# A nanobody interface with peptidoglycan-N-acetylglucosamine deacetylase

The starting design is a 123-residue nanobody that sits against a loop-rich face of peptidoglycan-N-acetylglucosamine deacetylase from Thermomonosporaceae. All structures are computer models, and all binding effects are predicted from them rather than measured.

Target sequence: MTAGTGAPRHIDCAKQKCVALTFDDGPGPKTGTLLRMLAERGVRATFFVVGRNAAAQPAVIRREIADGHVVGNHSWSHADLGRASAATVRSELLRTQRAVRRAAGVTPVLMRPPYGSTDRTVAAVTRELGLAQILWAVDPLDWKDRNSGIVTRRVVRGTKPGYIVLMHDIHPTTVAAVPAIIRALKAKGYVFATVPELLGTHLKPGHRYTMRKH

Starting design: DVQLVESGGGLVQPGGSLRLSCAASGFTFSSYNMGWFRQAPGKEREFIGAIFGDDGTTFYAVSEWGRFTISRDNSKNTLYLQMNSLRPEDTAVYYCAARTRGSMYLASSYDYWGQGTLVTVSS

Predicted complex (target, then binder):
Amino acid sequence: MTAGTGAPRHIDCAKQKCVALTFDDGPGPKTGTLLRMLAERGVRATFFVVGRNAAAQPAVIRREIADGHVVGNHSWSHADLGRASAATVRSELLRTQRAVRRAAGVTPVLMRPPYGSTDRTVAAVTRELGLAQILWAVDPLDWKDRNSGIVTRRVVRGTKPGYIVLMHDIHPTTVAAVPAIIRALKAKGYVFATVPELLGTHLKPGHRYTMRKH
Amino acid sequence: DVQLVESGGGLVQPGGSLRLSCAASGFTFSSYNMGWFRQAPGKEREFIGAIFGDDGTTFYAVSEWGRFTISRDNSKNTLYLQMNSLRPEDTAVYYCAARTRGSMYLASSYDYWGQGTLVTVSS
């Protein structure tokens, strides 16, 4: 169930240079600021939220949905799902599904495993729960360097058409980098898509996606 | 006992190509996710990429490395790394590694390691 002012758009990523900006670990203290920056620039993104943070900040989840962003599942506690039992993987993902549904009336169809940690068990559980696994093609290491100039340069240099960019909106330096990232990529002719817009419809539950493939 | 044995390293000129192999034994190859790492002299071990056992999905540490391709042949219990357009900066010992669980890019998540094969790209 999708709600809010973000009605589906027609973006043809086979003909346009599309990129998906994605943000893990939120909502955090600067997520509201990020949402304003994105709205001012007409950009939609995809947010992989940690369930306990979503439960603590349901109004931010509602804003993400209302502004046309996609909300995905990043586990309840940011657990290393690739090292967890099937029961733990299921619990982490279901608690988060419930928190997002309670906050905004939507059930995510995307997940991103914390640390990129996934295996056969995570694939089986995500298939059962109707979740596609979304990895990335660009990692600017924003969590490590904590420098908006460095993050901007790495995203702009590393982006190619069809790529998914990994960022973390819990870091103020990441949020500070977003205006420059958008400006530079727009100057290169990129269109900003949500992950479903980038990859097309009918993402297969349990399957892993790193970028749009031709 | 589990063994991973890399081969195919050697001396190559800049711009050249090499294909590294990693022969695996002592475990059910298709059940393991496999990774390639490298370590240049005086540097930390660097993740190159991984390939999942269940569906063959590949994942690379840095996408600008379109020069490298990871593949596997489960019928031969062999992991491959195709390296094209080699540069002097690619000079390193290359390791294959295996894991069933954990992060694909963290060396500490890998349970078994090969001895390494040296690749030297002459300037």

Numbering is sequential along each chain, not by an antibody scheme. Residues belong to the binder unless marked as the target's.

In CDR2, D54 and D55 form salt bridges with target R208, which also touches F52 and T57, while F59 rests on target L135 and W136. Target R120 meets D54 and the backbone of S30 in CDR1. In CDR3, R101, G102 and S109 hydrogen-bond to the target's G82–A84 loop, and S103, M104 and Y105 lie along target Y115–S117.

Each mutant is made from, and compared with, the best design so far, called the incumbent.

## CDR2 and the flanking loops

The mutant carrying F59L and S108V is flagged for little predicted change in affinity. Leucine only grazes target W136 and T210, and valine gives up a marginal contact with target R83. Hydrogen bonds from G102 and S109 also disappear, so the contacts do not explain the tolerance. The starting design remains the incumbent.

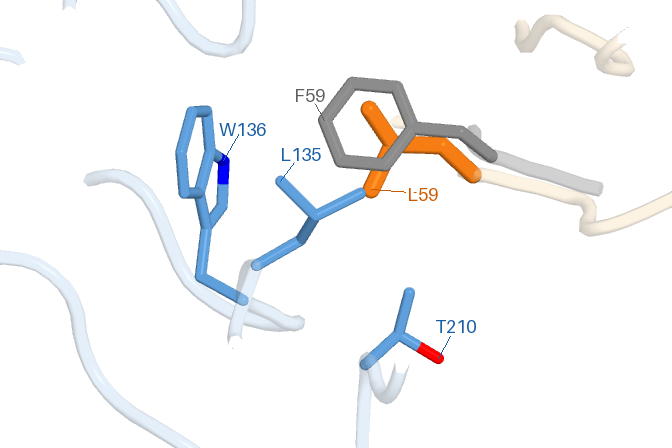
F59L beside target L135, W136 and T210, with the old side chain gray, the new one orange and target residues blue. Throughout, dashed lines are the polar contacts of just the one model drawn; the text follows the consensus of the predictions, so the two can differ.

According to the prediction, the F52E/F59V mutant binds worse than the incumbent. It cannot be placed reliably, so its contacts are unknown. Removing the rings that cover target T118, R208, L135 and W136 plausibly costs more than an added acid near an arginine can repay.

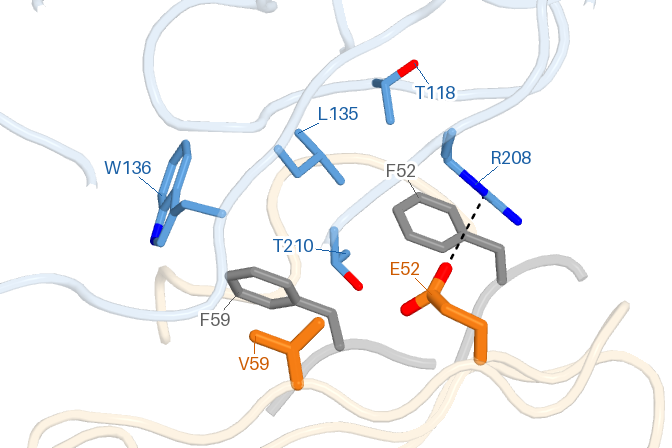
F52E and F59V with target T118, L135, W136 and R208.

If the binder acquires S31W and M104S, the complex is expected to be less stable, and its geometry is uncertain. Tryptophan adds bulk where S31 skims target R120, while serine removes the nonpolar chain lying against target G116. Either could be responsible.

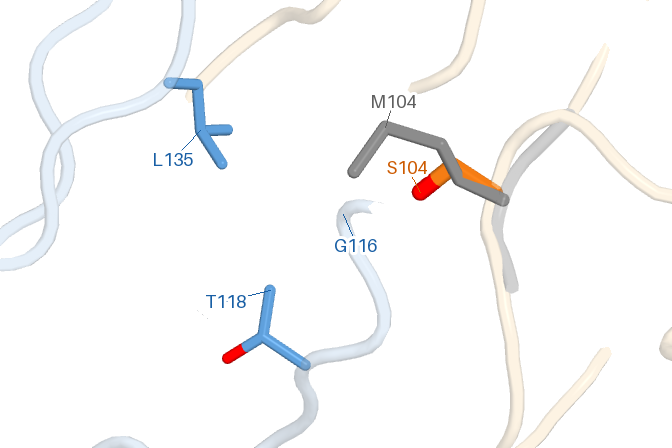
M104S near target G116, T118 and L135.

The S31D/G53D mutant is flagged for a large predicted gain in affinity. G53 hardly reaches target R120, whereas D53 lies against it and forms a salt bridge; position 31 stays peripheral. D55 and R99 gain hydrogen bonds to the target backbone at R208 and T118, respectively, and M104 reaches target L135. Charge pairing with the arginine is a likely contributor, although the substitutions are not tested separately. Both are carried forward.

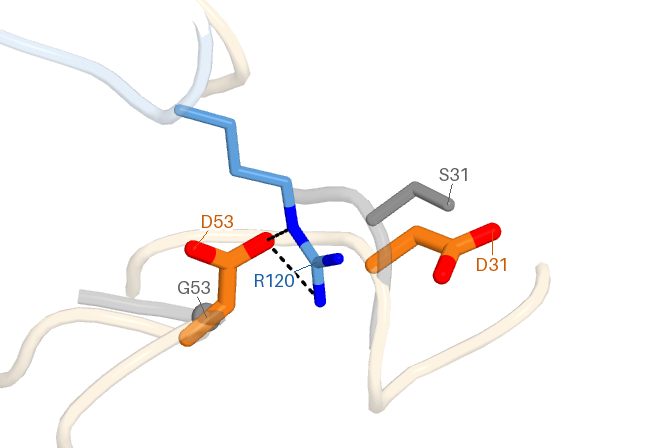
S31D and G53D beside target R120.

With D54E and T57Y, predicted binding is far worse than for the new incumbent. D54 and T57 both meet target R208, the former through a salt bridge. Glutamate preserves the charge, so its extra length or the bulk of tyrosine may be at fault, but there is no dependable structure to distinguish them.

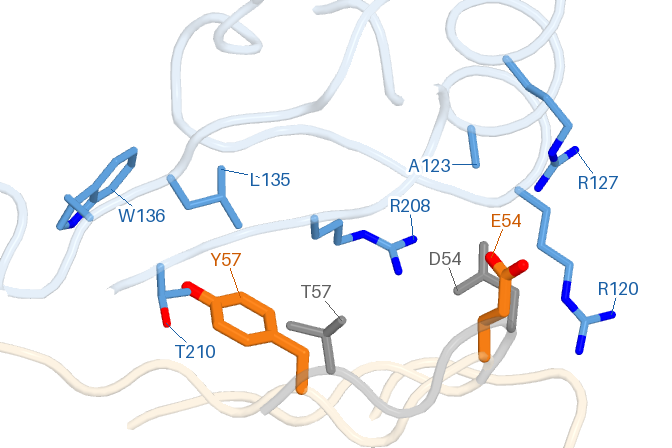
D54E and T57Y amid target residues including R120, R208 and T210.

Given D53G and F59L, the modelled complex is less stable. The salt bridge from position 53 to target R120 disappears, as do the recently gained hydrogen bonds from D55 and R99, although D31 now pairs with that arginine. Leucine keeps target W136 but loses target L135. Because F59L is tolerated in the first mutant, the reversion to glycine is the likelier cause.

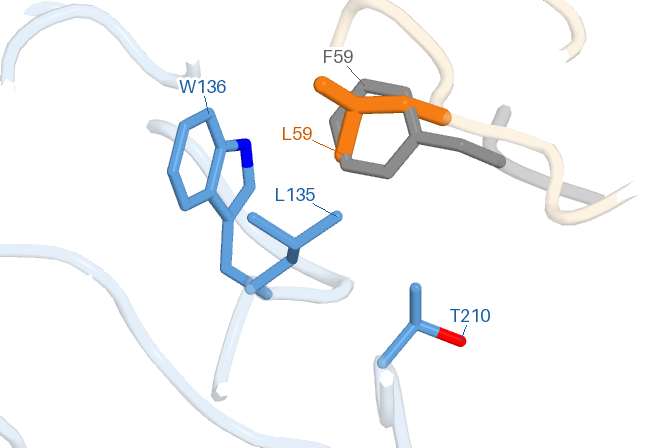
F59L with target L135, W136 and T210.

## CDR3 and the target loop around R83

The pair R101Q and Y105V is flagged for a large predicted loss of affinity. In the incumbent, R101 hydrogen-bonds to the backbone of target G82 and R83, and Y105 lies against target Y115 and W136. Shorter side chains may fail to reach these partners, though the mutant's placement is unresolved.

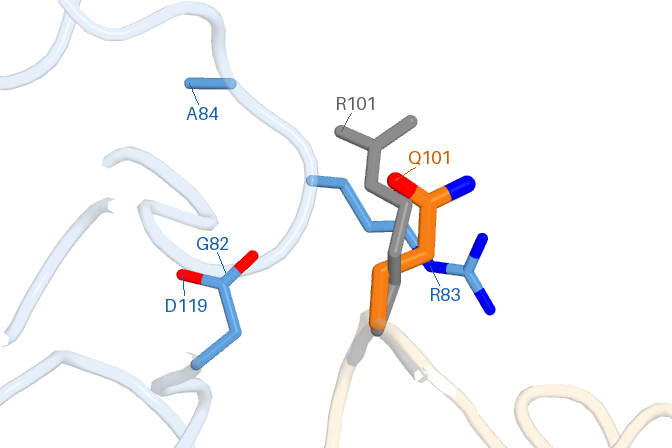
R101Q beside target G82, R83, A84 and D119.

The T100M/R101N mutant is predicted to bind far worse than the incumbent and has no well-defined binding mode. T100 only brushes target D119, so suspicion falls on position 101. Asparagine can donate hydrogen bonds, but lacks the reach and positive charge that suit arginine to backbone carbonyls.

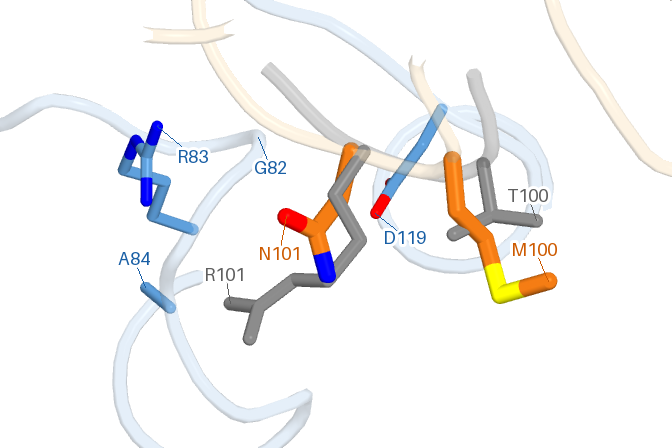
T100M and R101N with target G82, R83, A84 and D119.

Should the binder take on F52K and R101F, the complex is expected to be far less stable. Lysine puts a positive charge where a ring meets target R208, and the phenylalanine side chain cannot hydrogen-bond to the target backbone. No trustworthy arrangement emerges. Every replacement of R101 fares badly, although each comes with a second substitution.

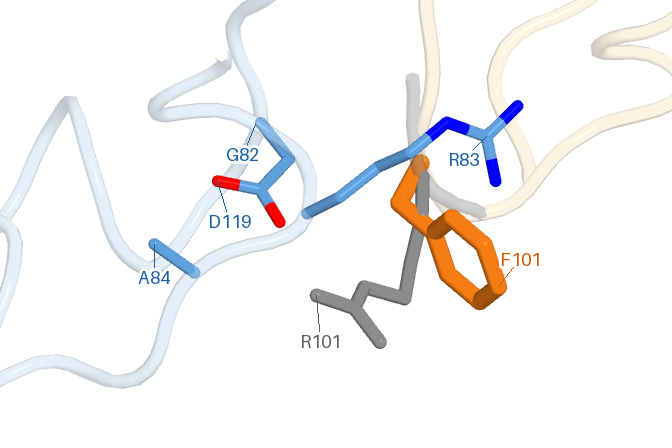
R101F laid onto the earlier design's pose, near target G82, R83, A84 and D119.

## Around target R120, with partners in CDR3

For D53S with S103G, the flag is a large predicted drop in affinity. Serine cannot form the salt bridge to target R120. Glycine removes a side chain that hydrogen-bonds to the backbone of target Y115 and touches target S117, and it may loosen CDR3. These are inferences from the incumbent, since the mutant's orientation is uncertain.

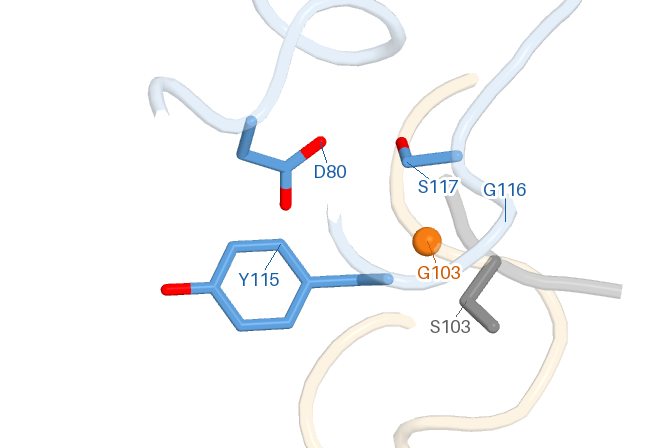
S103G near target D80, Y115, G116 and S117.

By the prediction, the D53W/S108E mutant binds far worse than the incumbent. A bulky neutral ring replaces the acid paired with target R120. Glutamate might attract target R83, which S108 scarcely contacts, but there is no reliable model to show this, and any benefit is outweighed.

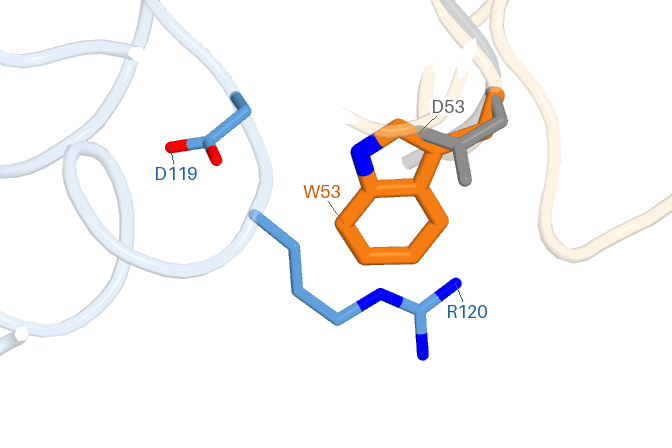
D53W beside target D119 and R120.

Assuming D53V and T100R, the computed complex is about as stable as before. Valine only skims target R120, R100 finds no lasting partner, and hydrogen bonds from D55, R99 and G102 are lost. The contacts do not account for this result, which suggests that the D53 salt bridge is dispensable in some settings. The incumbent is retained.

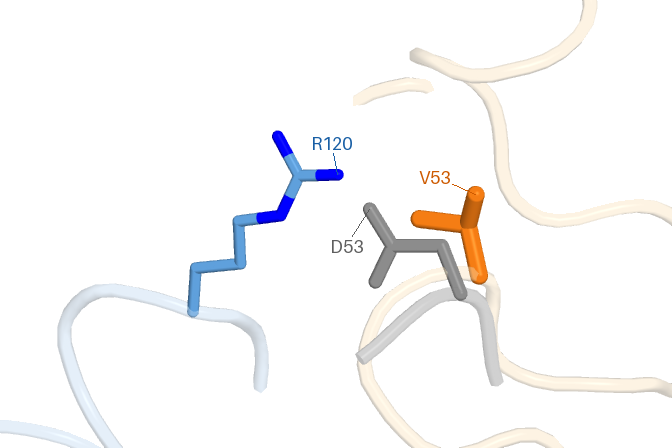
D53V beside target R120.

## Around target W136 and R208

The T58E/Y105R mutant is flagged for a predicted affinity gain. R105 gives up tyrosine's contacts with target Y115 but stays against target W136 and forms a salt bridge with target D139. E58, like the threonine before it, has only slight contact with target T210, while D31 gains a salt bridge to target R120. The new charge pairs may explain the gain, and both substitutions enter the incumbent.

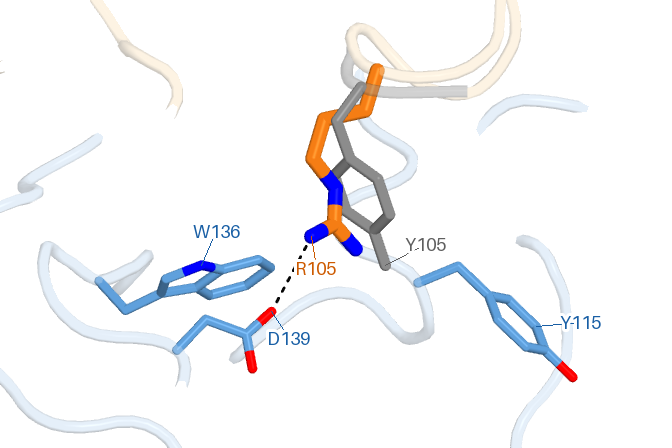
Y105R with target Y115, W136 and D139.

According to the prediction, D54N with F59W binds far worse than this incumbent. Asparagine reduces the salt bridge with target R208 to a hydrogen bond, and D55 loses its bond to that residue's backbone. Tryptophan extends to target G116 and T210 and hydrogen-bonds to the backbone of target W136. Its broader contact may fail to offset the lost charge, or its bulk may itself be costly.

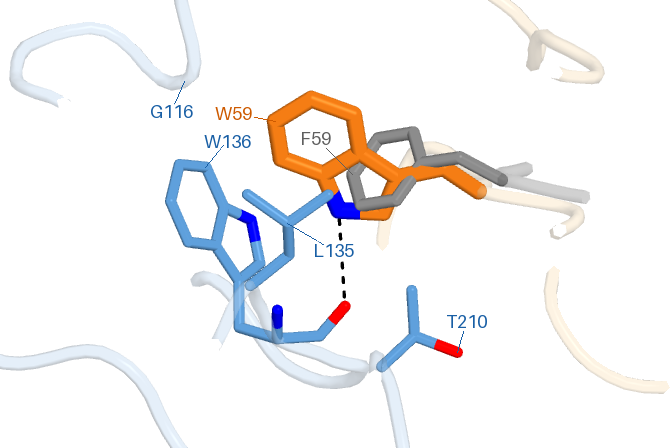
F59W among target G116, L135, W136 and T210.

If D55Q and R99Y are introduced, the complex is predicted to be less stable. Glutamine keeps the hydrogen bond to the backbone of target R208 and reaches target H207, but forfeits the salt bridge. Tyrosine loses the bond that R99 makes to the backbone of target T118. Either polar loss could outweigh the added packing, which includes F52 against target L135.

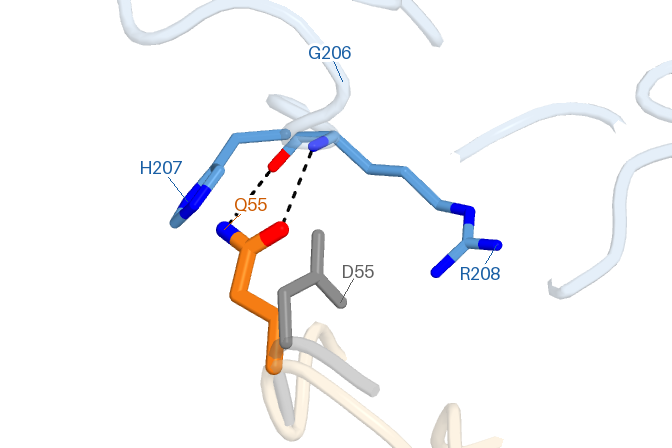
D55Q beside target G206, H207 and R208.

The R105Q/S109N mutant is flagged for higher predicted affinity. Glutamine loses the salt bridge to target D139 and only brushes target Y115 and W136, while asparagine preserves serine's hydrogen bond to target R83. The contacts offer no clear explanation, but they argue against a need for charge at position 105. Both substitutions are kept.

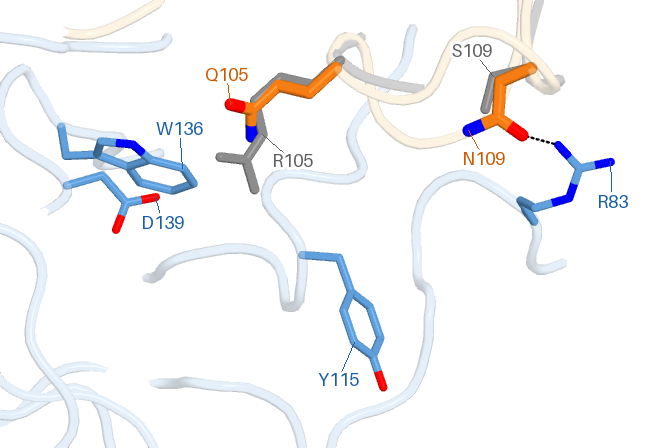
R105Q and S109N with target R83, Y115, W136 and D139.

## The interface as a whole

The best design carries S31D, G53D, T58E, Y105Q and S109N. It is predicted to bind far better than the starting design, and its interface is modelled with confidence.

Final design: DVQLVESGGGLVQPGGSLRLSCAASGFTFSDYNMGWFRQAPGKEREFIGAIFDDDGTEFYAVSEWGRFTISRDNSKNTLYLQMNSLRPEDTAVYYCAARTRGSMQLASNYDYWGQGTLVTVSS

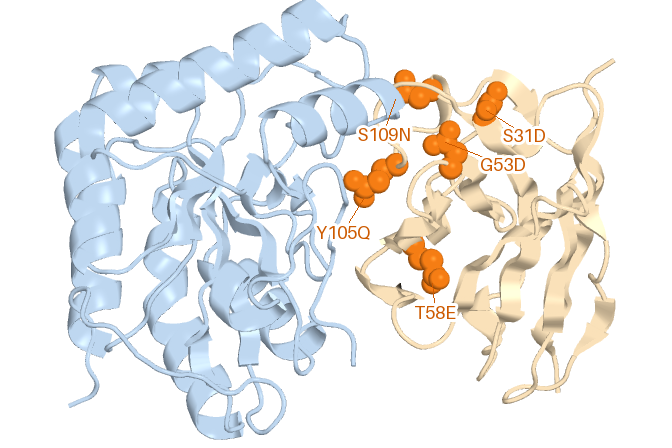
The final complex, with the target pale blue, the binder pale orange and side chains that differ from the start as orange spheres.

The predictions favor an acidic CDR2 facing the target's arginines: aspartates at 54 and 55 for target R208, and at 53 for target R120, although valine at 53 is tolerated alongside T100R. Nonpolar packing comes from F52, against target T118 and R208, and from F59, against target L135 and W136, where leucine can be tolerated. Framework residues V62 and W65 extend the interface over target A137–D139.

In CDR3, the predictions favor arginines at 99 and 101 and serine at 103, all bonding to the target backbone, with M104 against target G116 and a small polar residue at 109 for target R83. Position 105 needs neither a ring nor a charge, and glutamine serves there when paired with N109.

The predictions disfavor neutralizing D54 or D55, charging position 52, replacing R101, and putting larger aromatic side chains at 53, 57 or 59. Because every mutant carries two substitutions, each of these single-position preferences remains an inference.